The target is a bacterial acylphosphatase, a small enzyme that hydrolyzes acyl phosphates. The site combines a helical face with neighboring loops and the edge of a strand, and the binder is a nanobody.

Target sequence: MKERWRFLIEGSVQGVGFRNSCRRRALDLGLCGWVRNLKDGVVEIQAEGDELALNELRLWCERGPSAATVKRVLLSKIPVTGNDWFDVRT

Starting nanobody: QVQLVESGGGLVQAGGSLRLSCAASRRGLRVIVAAWFRQAPGKEREFVAKILARNDKTTYGDSVKGRFTISRDNAEYLVYLQMDSLKPEDTAVYYCAAFARDLNRPGSEWRDYWGQGTQVTVSS

Numbering runs sequentially along each chain, not by an antibody scheme. The site includes target residues N20, R23, R24, L27, D28 and L29 on the helix, G30, L31, D50, D84 and W85 in loops, and D87 on a strand. Every structure and outcome here is a computed prediction, with no laboratory measurement behind it. Each round mutates the best design so far, called the template.

## Round 1: R54V

Binder R54, in CDR2, hydrogen-bonds to the backbone of target D28. With valine there, the design ranks lower and has no reliable pose. Valine's side chain cannot donate that bond, which probably explains the drop.

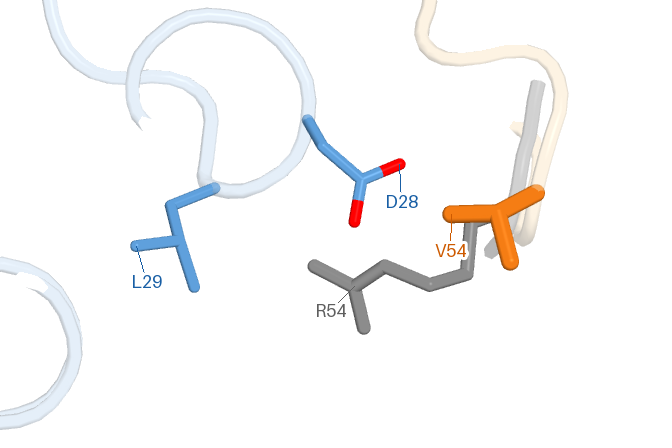
R54V near target D28 and L29, with the old side chain gray, the new one orange and target residues blue. The close-ups each come from a single predicted structure, whose polar contacts are dashed; some don't hold up in repeat predictions, and the text doesn't count them.

## Round 2: L52D and K57A

In CDR2, L52 rests against target G30 and K57 forms a salt bridge with target D50. The double mutant ranks far lower, and its placement is uncertain. Burying a charge or losing the salt bridge could each be responsible.

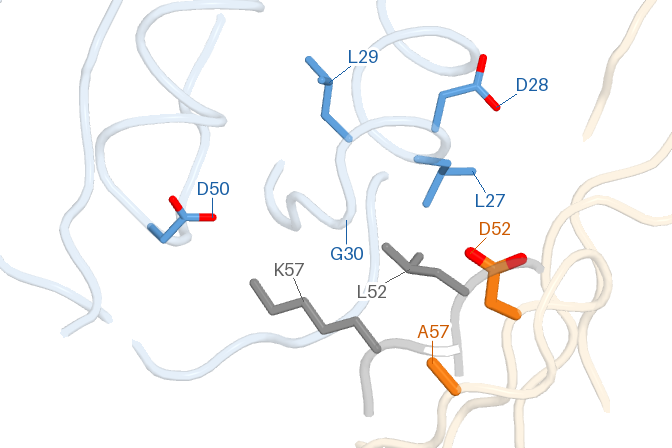
L52D and K57A near target D28, G30 and D50.

## Round 3: F99L

F99, in CDR3, lies against R23, R24 and L27 on the target helix. Leucine ranks far lower, with no dependable pose. Greasiness alone seems insufficient, perhaps because a flat ring better covers the long arginine side chains.

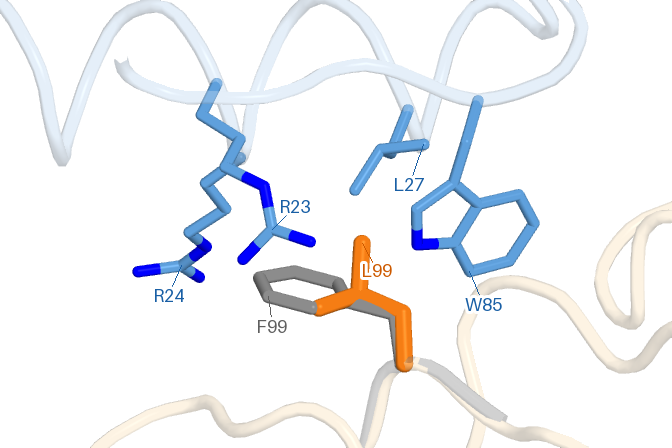
F99L laid onto the template's pose, near target R23, R24 and L27.

## Round 4: F99G

Glycine removes the same ring from target R23, R24 and L27. This design also ranks far lower and finds no convincing position. It likely leaves a gap and loosens CDR3.

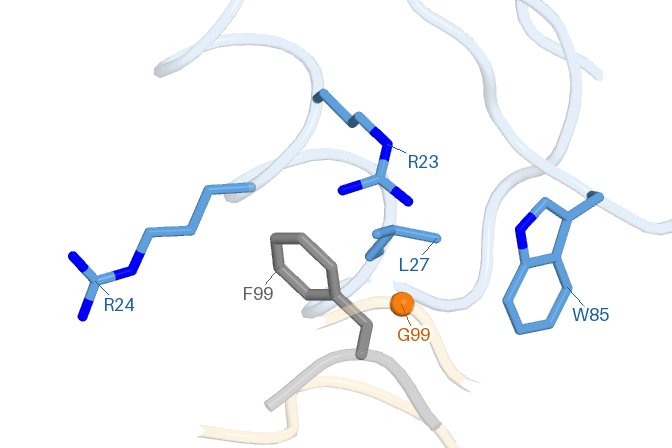
F99G near target R23, R24, L27 and W85.

## Round 5: R54E

Glutamate replaces the arginine that bonds to the backbone of target D28. The result ranks lower, without a trustworthy pose. Like valine, glutamate offers no donor, and its charge may also repel D28.

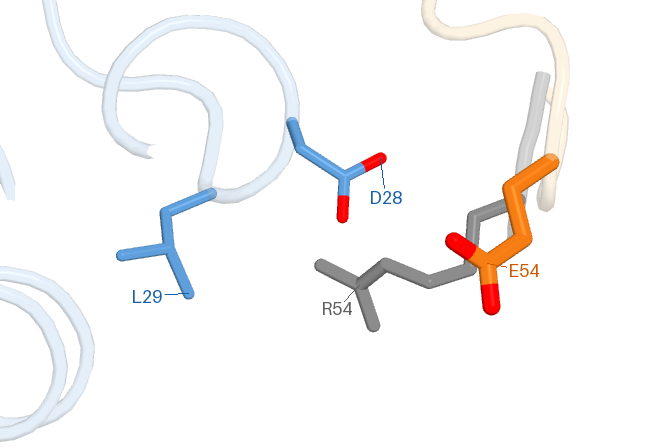
R54E near target D28 and L29.

## Round 6: D112W

D112, in CDR3, forms a salt bridge with target R23 and a hydrogen bond to W85, while sitting near the like-charged D87. Tryptophan ranks far lower and leaves the complex unresolved. The lost polar contacts and added bulk apparently outweigh any relief from repulsion.

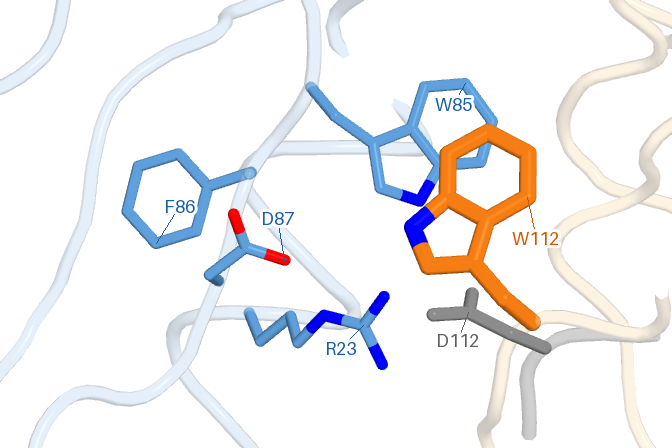
D112W laid onto the template's pose, near target R23, W85 and D87.

## Round 7: V33S and K57G

V33, in CDR1, touches target L27 and W85, and K57 pairs with target D50. Together the mutations rank far lower, and no clear pose emerges. They remove both nonpolar packing and a charge pair, so neither can be blamed alone.

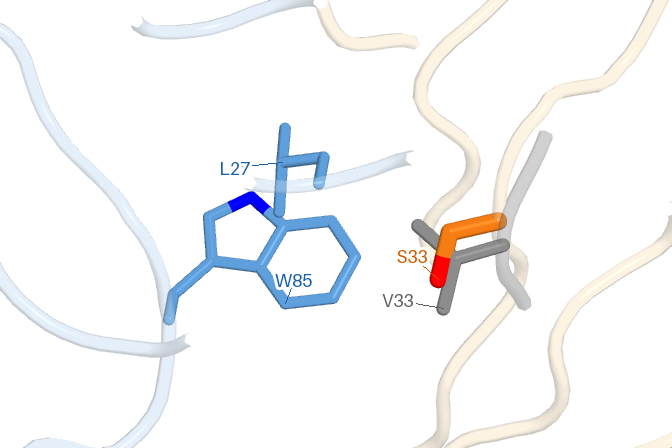
V33S near target L27 and W85.

## Round 8: F99Y

Tyrosine adds a hydroxyl to the ring lying on target R23, R24 and L27. The design ranks higher and becomes the template. Y99 keeps all those partners, and binder D112 now also leans on target W85. Keeping the ring probably preserves the fit, though no contact directly explains the hydroxyl's benefit.

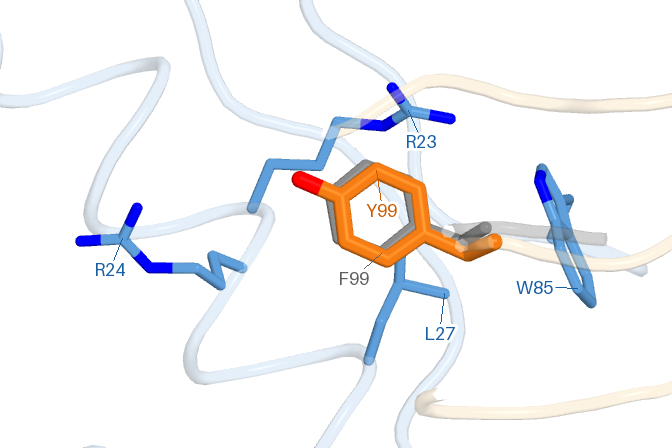
F99Y near target R23, R24, L27 and W85.

## Round 9: R54Y and D112I

In this template, R54 makes both a backbone hydrogen bond and a salt bridge with target D28, while D112 engages target R23 and W85. The pair ranks far lower, with no credible pose. Both salt bridges become impossible, and earlier rounds suggest that either position could contribute.

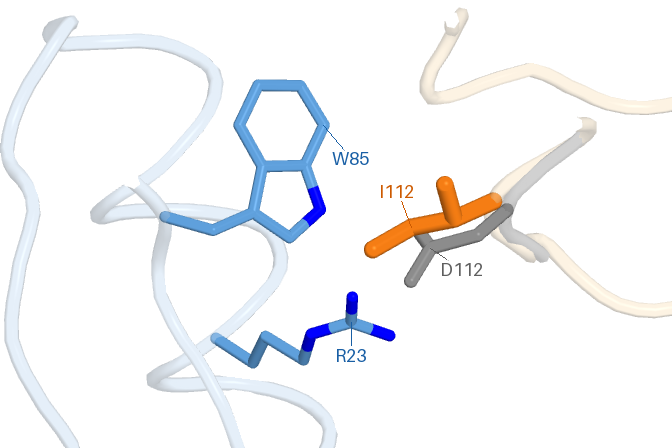
D112I laid onto the template's pose, near target R23 and W85.

## Round 10: I32L and R111K

I32, in CDR1, contacts target R24, L27 and D28, whereas R111, in CDR3, has no steady partner. This combination ranks higher, and both mutations carry forward. L32 touches only D28, and K111 still has no lasting contact. The contacts do not explain the gain, and neither mutation is tested alone.

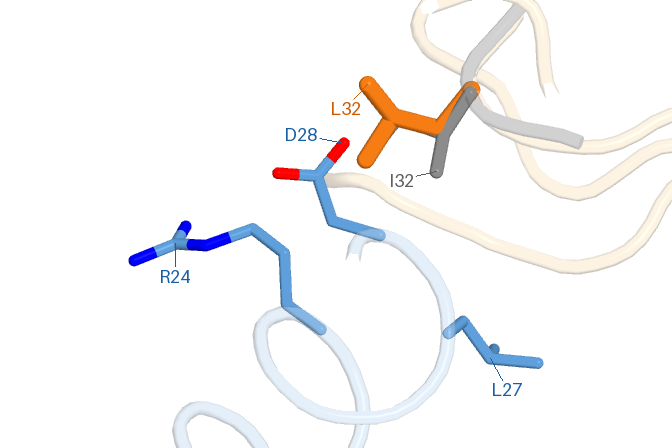
I32L near target R24, L27 and D28.

## Round 11: L32R

Arginine replaces the binder leucine resting on target D28. It ranks far lower. R32 gains a salt bridge with D28 but also presses against the positive target R24, and binder R54 moves near target R25. Repulsion and extra length plausibly cost more than the new bridge returns.

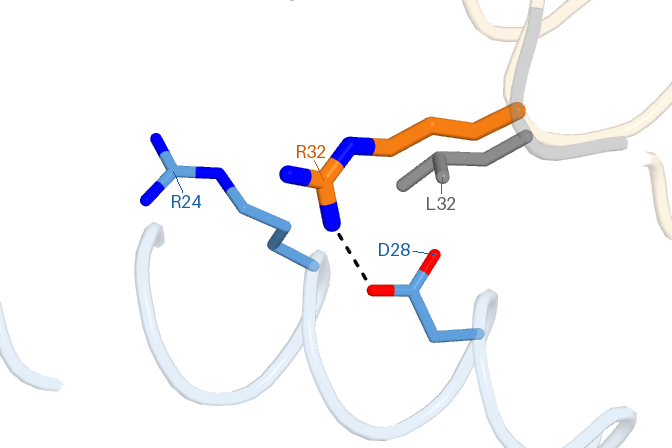
L32R near target R24 and D28.

## Round 12: W110Y and D112Y

In CDR3, W110 lies on target R24 and D112 pairs with target R23. The two tyrosines rank far lower. Y110 still touches R24, and Y112 meets target R23, L27 and W85 while hydrogen-bonding to D87 and the F86 backbone. Binder Y99 also gains a hydrogen bond to R23. These additions seemingly fail to offset the lost salt bridge, the smaller ring at 110, or both.

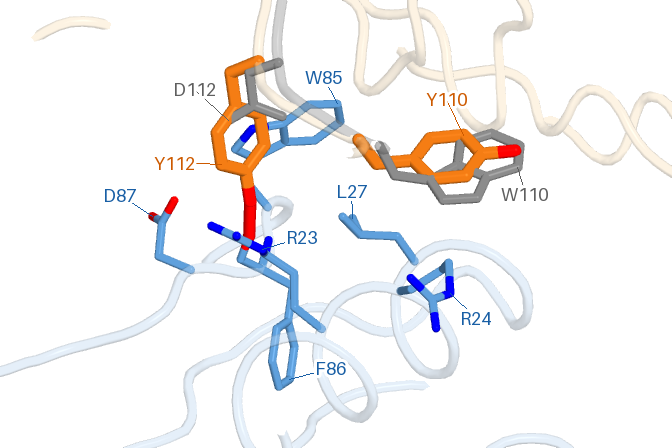
W110Y and D112Y near target R23, R24, W85, F86 and D87.

## Round 13: L32F

Phenylalanine takes the place of binder L32 against target D28. The mutant ranks far lower and cannot be placed reliably. As with arginine, the side chain may be too large for this spot on the helix.

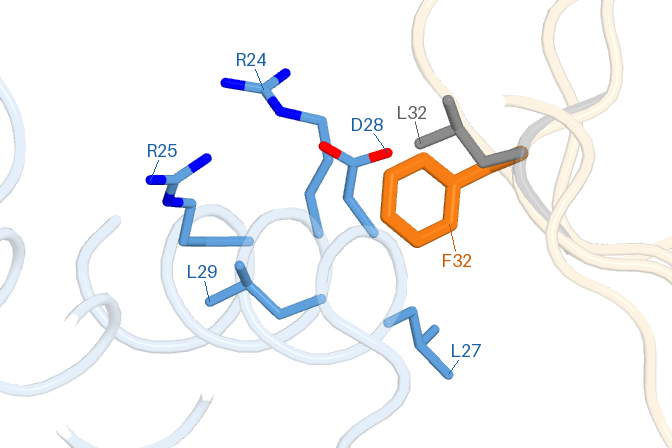
L32F laid onto the template's pose, near target R24, L27 and D28.

## Round 14: R54D and Y99D

Binder R54 bonds to the backbone of target D28, and Y99 covers target R23, R24 and L27. With aspartate at both, the design ranks far lower and lacks a settled pose. Losing the donor and losing the ring each hurt in earlier rounds, so both probably count here.

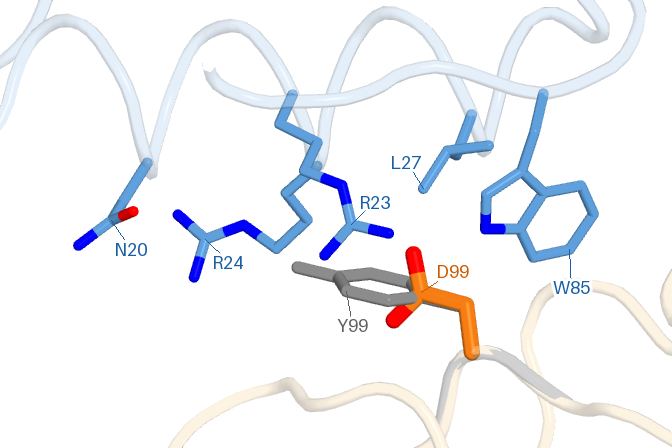
Y99D laid onto the template's pose, near target R23, R24 and L27.

## Round 15: T59H

T59, in CDR2, makes no steady contact with the target. Histidine ranks higher and is kept in the template. H59 only grazes target G30. It may fill out the interface rim or steady CDR2, but so faint a contact leaves the reason open.

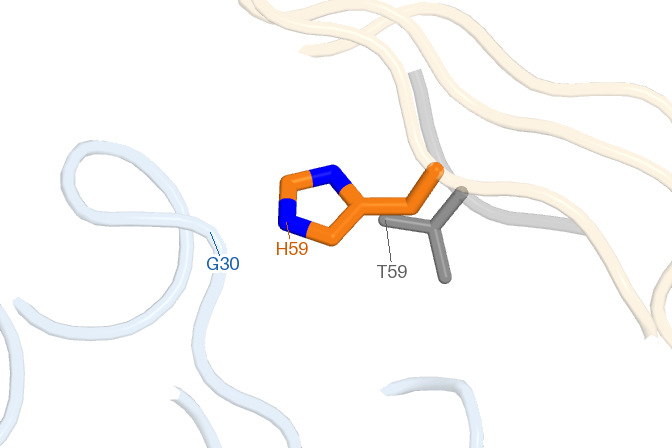
T59H near target G30.

## Round 16: K50H

Binder K50, in CDR2, lies against target G30 and hydrogen-bonds to its backbone. Histidine here ranks far lower. H50 keeps the packing but loses the bond, probably because it lacks lysine's reach. Elsewhere, binder D112 loses its hydrogen bond to target W85, and framework F47 picks up target N83.

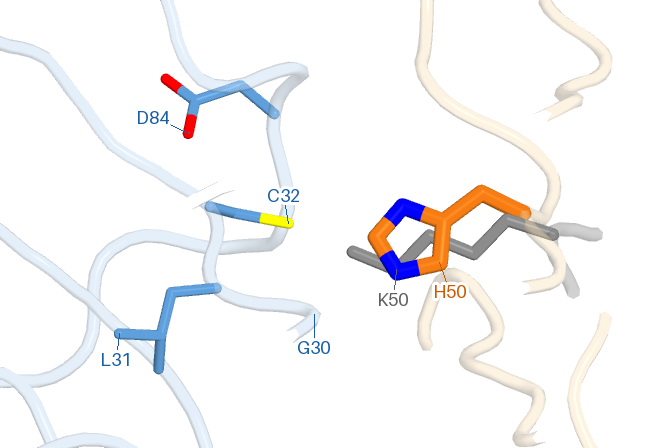
K50H near target G30, L31, C32 and D84.

## Round 17: L32D and A35V

In the current template, CDR1 residue L32 touches target R24, and A35 sits against target W85. The variant ranks far lower, with its pose in doubt. Aspartate may clash in charge with target D28, or valine may crowd W85; the round cannot separate them.

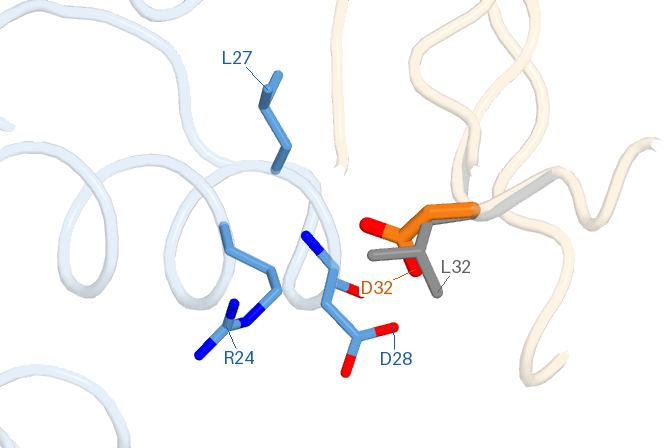
L32D laid onto the template's pose, near target R24, L27 and D28.

## The resulting design

The best design is the template from round 15, carrying I32L, T59H, F99Y and R111K. It ranks far higher than the start, and its predicted interface is moderately confident.

Final nanobody: QVQLVESGGGLVQAGGSLRLSCAASRRGLRVLVAAWFRQAPGKEREFVAKILARNDKTHYGDSVKGRFTISRDNAEYLVYLQMDSLKPEDTAVYYCAAYARDLNRPGSEWKDYWGQGTQVTVSS

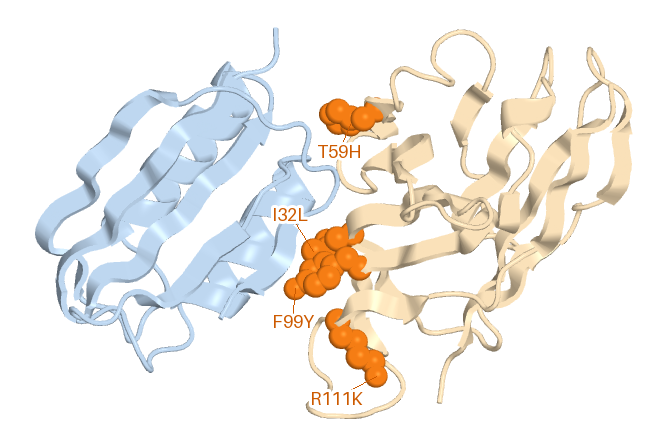
The final complex, with the target pale blue, the binder pale orange and side chains that differ from the start as orange spheres.

## What the target wants

Against target R23, R24 and L27, the predictions favor an aromatic ring at binder position 99, with tyrosine ahead of phenylalanine. Position 32 appears to suit a medium aliphatic side chain. Binder W110 covers target R24, while V33, A35 and framework F37 surround target W85 and F47 meets target D84. None of those five is mutated alone, so their support is mainly structural.

Around this packing, the predictions favor long, positive donors at binder positions 50 and 54, reaching the backbone of target G30 and D28. They also favor aspartate at 112 opposite target R23, despite the nearby D87, and histidine at 59 on the rim. Binder L52 on target G30 and K57 on target D50 are worth keeping, though they are only tested alongside other mutations.

The changes to avoid are removing the ring at 99, putting bulk or charge at 32, and trading the polar anchors for larger contact surfaces. Additional contacts do not by themselves raise a design's predicted standing on this site.